The target is an archaeal DUF2769 domain-containing protein, or possibly one domain of it. Its binding site is a patch of helix and neighbouring loops, faced by an 87-residue helical minibinder.

Target sequence: MEKFLQIAKSMEGMSKEELAKSLEGKKSMCICGNCPSYDECTKNKEELLFCAIGKSECMITMKGCVCPSCPVTSDMGLTHSYFCTRGSEKQQRGM

Starting binder: SILKFIYRNVKKYYKNPPEDPMEGINKLLYKLIYFVKSQSLSLKEKRYYSELIIYLINELIDKFVEDETMRKLFKKNIRNIAKEIEQ

Computed backbone of the complex, before any changes:
């Protein structure tokens, strides 16, 4: 089974508290704060981990995407990018 | 052949590089990985193609990704991802 699918299945089995703790751990690896597209709105809202949580609430003007360089990409088996404007990995896969 | 598939796709990237090099290289990486994983290969062959893909993708990163910090991080991810061929 593909790595992302294994992780997605594992997350479905988590309690709300387990999921929140897991996501907090992944936020520590997240490099969205260093992305050129990360603007004042996203910074003020402290948004991170769009790949898992979903599309930003902000109206982002994309200046490229650094997600392929993010440690979360290899950690979660992510194959998509531009999560902040296109949605999470799960959403982009139609899951 | 597997070599022909790999080099053809890498050459195609050099010929028509996409607007977003990191997204383009990442898509190419997974295309190559999935093709190699679909083949019936010995462990020695899996390792060979894993390292070949890493080498070729690193060359693309060096040429097309301008930011040094992003190059270093991307290369680390590339190695981690490509090693899944050997799984």
């Amino acid at each position: 089974m593909e790595k992302f699918l294994q992780i997605a299945k594992s997350m479905e089995g988590m309690s709300k508290e387990e999921l929140a703790k897991s996501l907090e751990g992944k936020k520590s690896m997240c490099i969205c704060g260093n992305c050129p597209s990360y603007d004042e709105c996203t910074k003020n809202k402290e948004e991170l981990l769009f790949c898992a949580i979903g599309k930003s609430e902000c109206m982002i003007t994309m200046k490229g995407c650094v997600c392929p360089s993010c440690p979360v990409t290899s950690d979660m088996g992510l194959t998509h990018s531009y999560f902040c404007t296109r949605g999470s990995e799960k959403q982009q896969r139609g899951m | 052949s597997i070599l022909k598939f790999i080099y053809r796709n890498v050459k195609k990237y050099y010929k028509n590089p996409p607007e977003d090099p990191m997204e383009g290289i990442n898509k190419l990486l997974y295309k190559l990985i999935y093709f190699v994983k679909s083949q019936s290969l010995s462990l020695k062959e899996k390792r060979y193609y894993s390292e070949l893909i890493i080498y070729l993708i690193n060359e693309l990163i060096d040429k097309f990704v301008e930011d040094e910090t992003m190059r270093k991080l991307f290369k680390k991810n590339i190695r981690n991802i490509a090693k899944e061929i050997e799984q």

Every structure and binding effect here is computed rather than measured. Each mutant makes a few swaps in the template, meaning the best design so far. Target residues are always marked as such; all others are the binder's.

M22 rests against target V66 and P68, and N26, also on the binder's second helix, against target P68. Is M22D with N26L a predicted upgrade or downgrade?

Result: A predicted upgrade, and the new template. D22 keeps only target P68, while L26 reaches both target P68 and T73. Leucine's added nonpolar contact may explain the gain, though neither swap is tested alone.

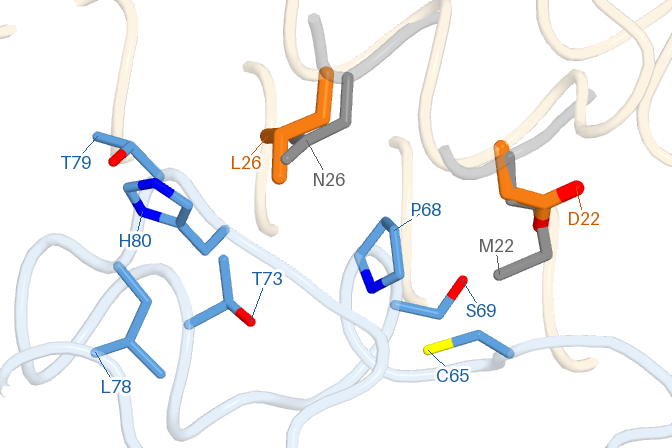
N26L and M22D beside target P68 and T73, with old side chains gray, new ones orange and target residues blue. The close-ups each come from a single predicted structure, whose polar contacts are dashed; the description keeps to bonds found in a majority of the models.

Loop residue D20 hydrogen-bonds to target Y82. E23 lies against that ring, hydrogen-bonds to target S81 and forms a salt bridge with target R86. F74, on the fourth helix, covers target P68 and S69. Would you expect D20G, E23F and F74H to improve or spoil binding?

Result: They are predicted to spoil it badly. No reliable bound arrangement emerges. Plausibly, phenylalanine cannot replace glutamate's polar links, and histidine makes a poorer partner for proline.

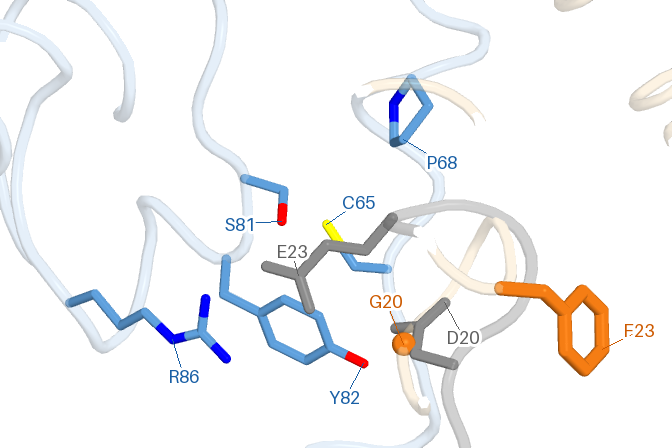
E23F and D20G, overlaid on the template's pose, near target S81, Y82 and R86.

E23 pairs with target R86, while M70 nestles against target I31, V66 and S69. Is the E23Q, M70Q mutant predicted to be the better binder?

Result: No, far worse. Its placement is uncertain. Glutamine lacks both glutamate's charge and methionine's greasy character, and either loss could matter.

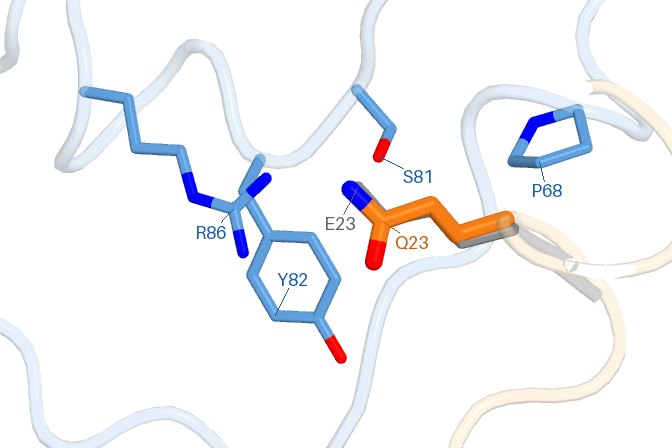
E23Q, overlaid on the template's pose, near target S81, Y82 and R86.

D20 bonds to target Y82, and Y34 just grazes target E2. Is the D20G, Y34F mutant modelled as stronger or weaker than the template?

Result: Neither; it is predicted about on par, so the template stays. G20 only brushes target Y82, and F34 has no lasting contact. The D20 hydrogen bond looks dispensable, which points to E23F or F74H in the earlier mutant containing D20G.

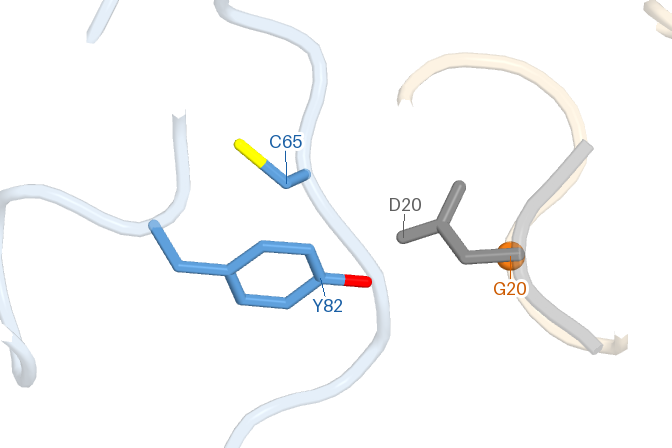
D20G beside target C65 and Y82.

V10 and P18 lack stable target contacts, whereas Y30 leans on target L78 and T79 and hydrogen-bonds to the former's backbone. Do V10I, P18D and Y30R make a computed upgrade or downgrade?

Result: A large computed downgrade. No dependable complex is found. Flexible, charged arginine may be a poor substitute for tyrosine's ring and hydroxyl, although the other swaps could disturb the binder's fold.

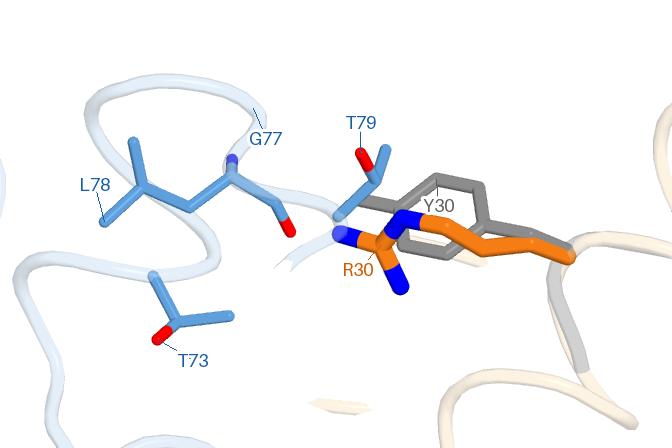
Y30R, overlaid on the template's pose, near target L78 and T79.

N77, on the fourth helix, hydrogen-bonds to target S74 and the backbone of target P68 and C70. E84 skims target K3. Should N77D with E84K help or harm predicted binding?

Result: The pair harms it greatly, leaving no convincing modelled fit. Asparagine's amide can donate hydrogen bonds to backbone carbonyls, which aspartate would probably repel. K84 may also be unwelcome near positive target K3.

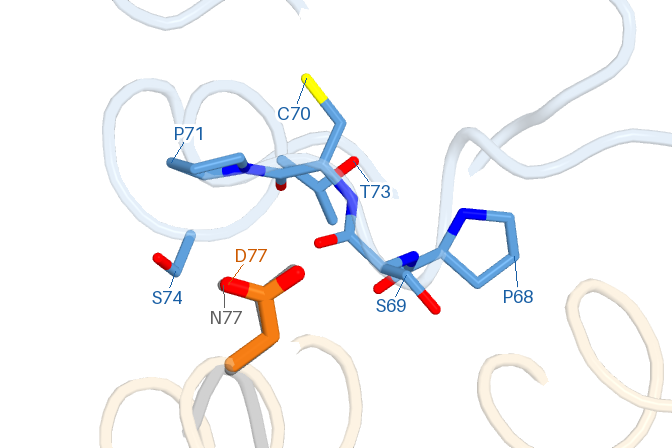
N77D, overlaid on the template's pose, near target P68, C70 and S74.

D20 and E23 both meet target Y82, and L26 touches target P68 and T73. Is the D20Y, E23R, L26T mutant predicted to bind better?

Result: No, much worse. It cannot be placed reliably. Arginine would face a like charge in target R86, a likely penalty, and threonine offers less nonpolar surface than leucine.

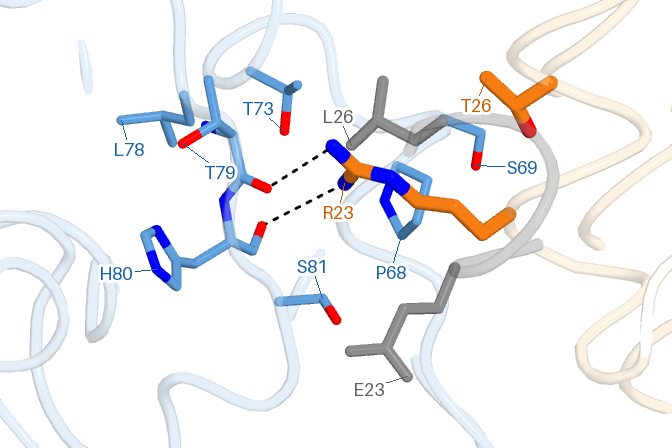
E23R and L26T with target P68, T73 and S81.

Y34 and E84 sit at the rim, lightly touching target E2 and K3 respectively. Is the Y34W, E84R mutant expected to be stronger or weaker?

Result: Far weaker, by prediction. W34 settles against target T79, and R84 hydrogen-bonds to the backbone of target S74 but presses close to target K3. Repulsion between those positive charges may outweigh the new contacts, though tryptophan's bulk could contribute.

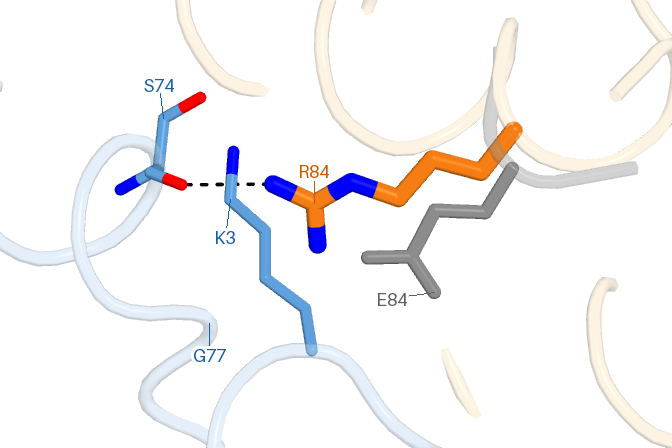
E84R beside target K3, S74 and G77.

Y13, on the first helix, and E59, on the third, have no persistent target contact. Is Y13F with E59K a predicted step up or down?

Result: A predicted step up, and both swaps join the template. Neither new residue engages the target steadily, so the contacts do not explain the gain.

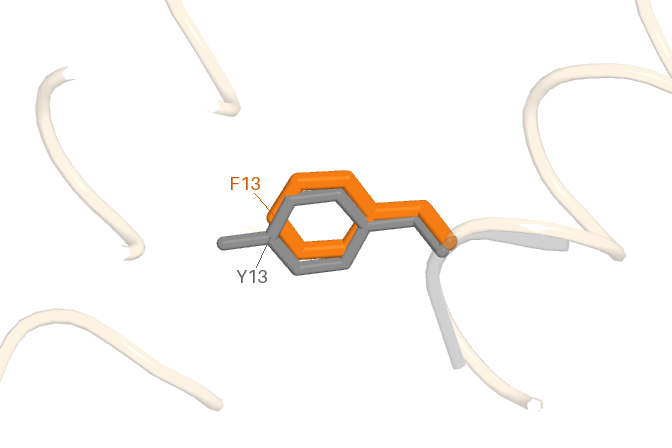
Y13F, with no target residue near enough to draw.

N77 bonds to target P68, C70 and S74, while E84 hardly reaches target K3. Are N77I and E84W expected to improve or spoil binding?

Result: They spoil predicted binding severely. The complex is left uncertain. Isoleucine's side chain cannot hydrogen-bond, which suggests a cause, though W84 may share the blame.

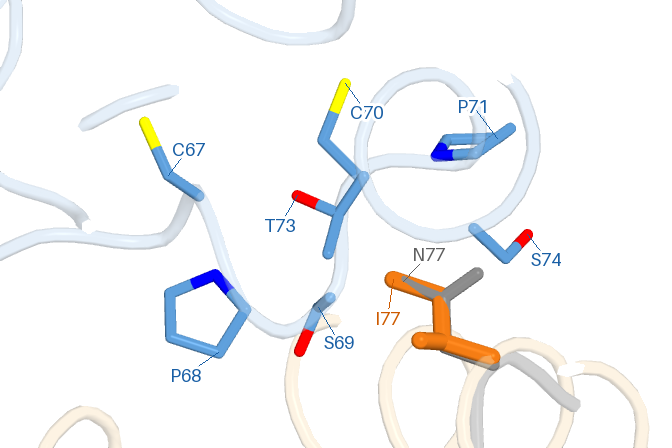
N77I, overlaid on the template's pose, near target P68, C70 and S74.

E23 engages target S81, Y82 and R86, N77 holds the target backbone, and E84 borders target K3. Do E23L, N77Q and E84K give a better predicted binder?

Result: No, a far worse one, with no trustworthy bound position. Leucine cannot form the salt bridge, and glutamine's extra carbon may push its amide out of register with the backbone.

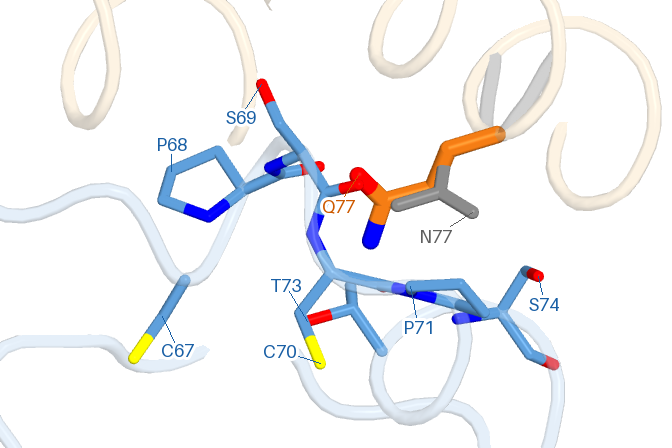
N77Q, overlaid on the template's pose, near target P68, C70 and S74.

D20 and E23 share target Y82, and M70 covers target I31, V66 and S69. Is modelled binding stronger or weaker with D20N, E23Q and M70N?

Result: Much weaker in the model, and the docking is doubtful. As before, neutralizing position 23 coincides with making position 70 polar, so their effects cannot be separated.

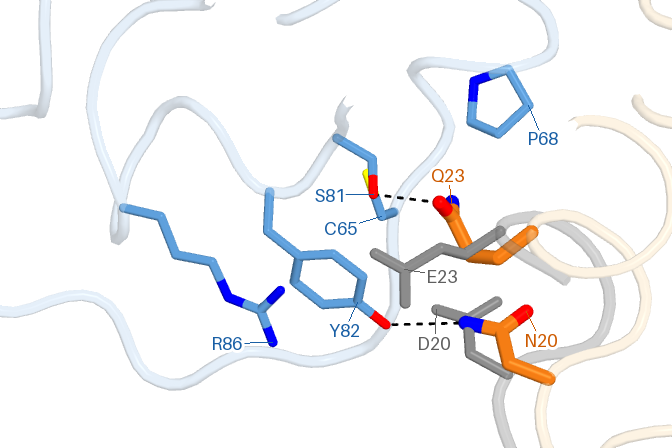
E23Q and D20N with target S81, Y82 and R86.

D20 contacts target Y82, and L73 lies against target S69. Is D20N with L73E a computed upgrade or downgrade?

Result: A steep computed downgrade, without a credible bound structure. Since position 20 tolerates glycine, L73E is the likelier cause, perhaps because partly burying a charge beside serine is costly.

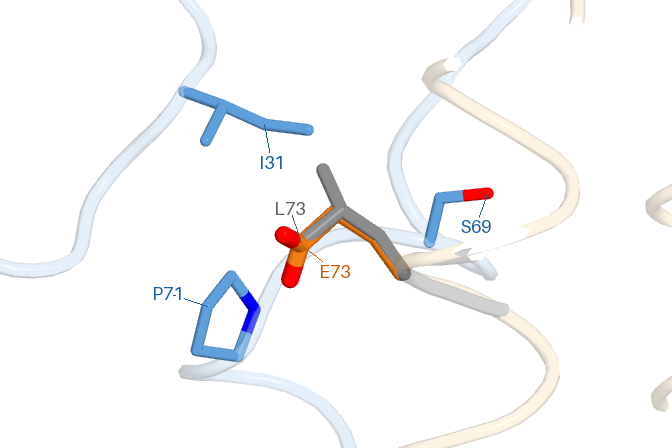
L73E, overlaid on the template's pose, near target I31, S69 and P71.

E23 links to target S81, Y82 and R86, and Y30 to target L78 and T79. Would E23M with Y30H tend to help or hurt predicted binding?

Result: The prediction is far worse. M23 touches target H80 instead, and H30 keeps only target T79. Elsewhere, L26 loses target T73, and Y34 loses a hydrogen bond it makes to target E2 in the current template. The missing polar links probably account for much of the drop.

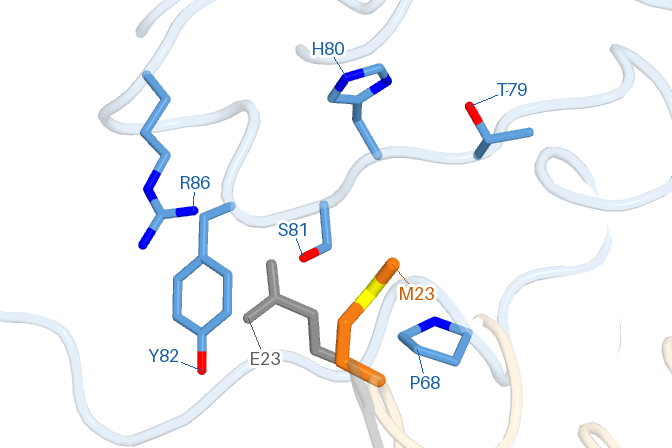
E23M beside target H80, S81, Y82 and R86.

D22 now only brushes target C65 and P68, Y34 hydrogen-bonds to target E2, and F35 has no regular target partner. Is the D22M, Y34D, F35Y mutant predicted to be the better binder?

Result: Yes, predicted better, and it becomes the template. The restored M22 sits against target V66 and P68. D34 and Y35 make no lasting contact, and L26 slips off target T73. Renewed nonpolar packing may be responsible, hinting that N26L drove the first gain, but no mutant isolates either swap.

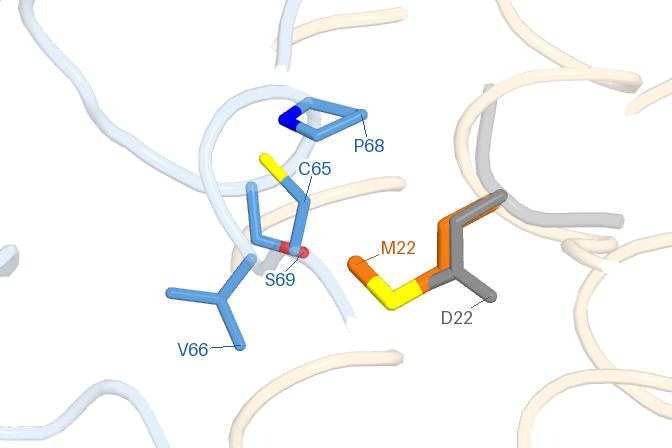
D22M beside target C65, V66 and P68.

E23 holds target S81, Y82 and R86, while F74 rests on target P68 and S69. Is the E23S, F74L mutant expected to bind more strongly or more weakly?

Result: Far more weakly, as computed. Neither replacement keeps a stable contact, possibly because both are too small to reach the old partners.

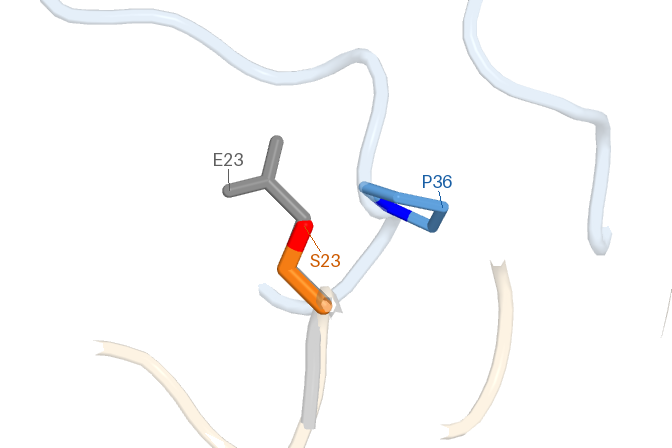
E23S near target P36, with the template laid onto the mutant's pose.

The best design overall carries Y13F, N26L, Y34D, F35Y and E59K, with M22 restored. It is predicted to bind far better than the start, and its interface is modelled with confidence.

Final binder: SILKFIYRNVKKFYKNPPEDPMEGILKLLYKLIDYVKSQSLSLKEKRYYSELIIYLINKLIDKFVEDETMRKLFKKNIRNIAKEIEQ

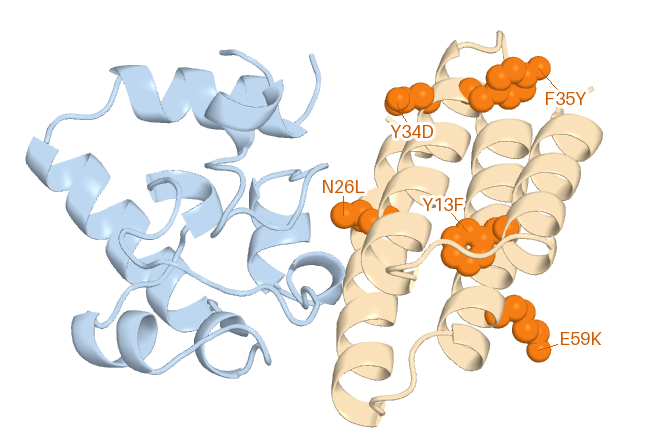
The final complex, with the target pale blue, the binder pale orange and side chains that differ from the start as orange spheres.

The predictions favor nonpolar side chains on the binder's second and fourth helices: M22, L26 and F74 around target P68, M70 against target I31 and V66, and L73 against target S69. I81 adds contact with target S74 but is untested. They also favor three polar anchors: glutamate at 23 for target S81 and R86, tyrosine at 30 for the backbone of target L78, and asparagine at 77 for target S74 and the backbone of target P68 and C70. Positions 20 and 34 appear more forgiving.

Because the swaps come in groups, the cautions are inferences. The predictions favor designs that avoid removing the negative charge at 23, replacing Y30 or N77, making 70, 73 or 74 polar, shrinking F74, or putting a positive charge at 84 beside target K3.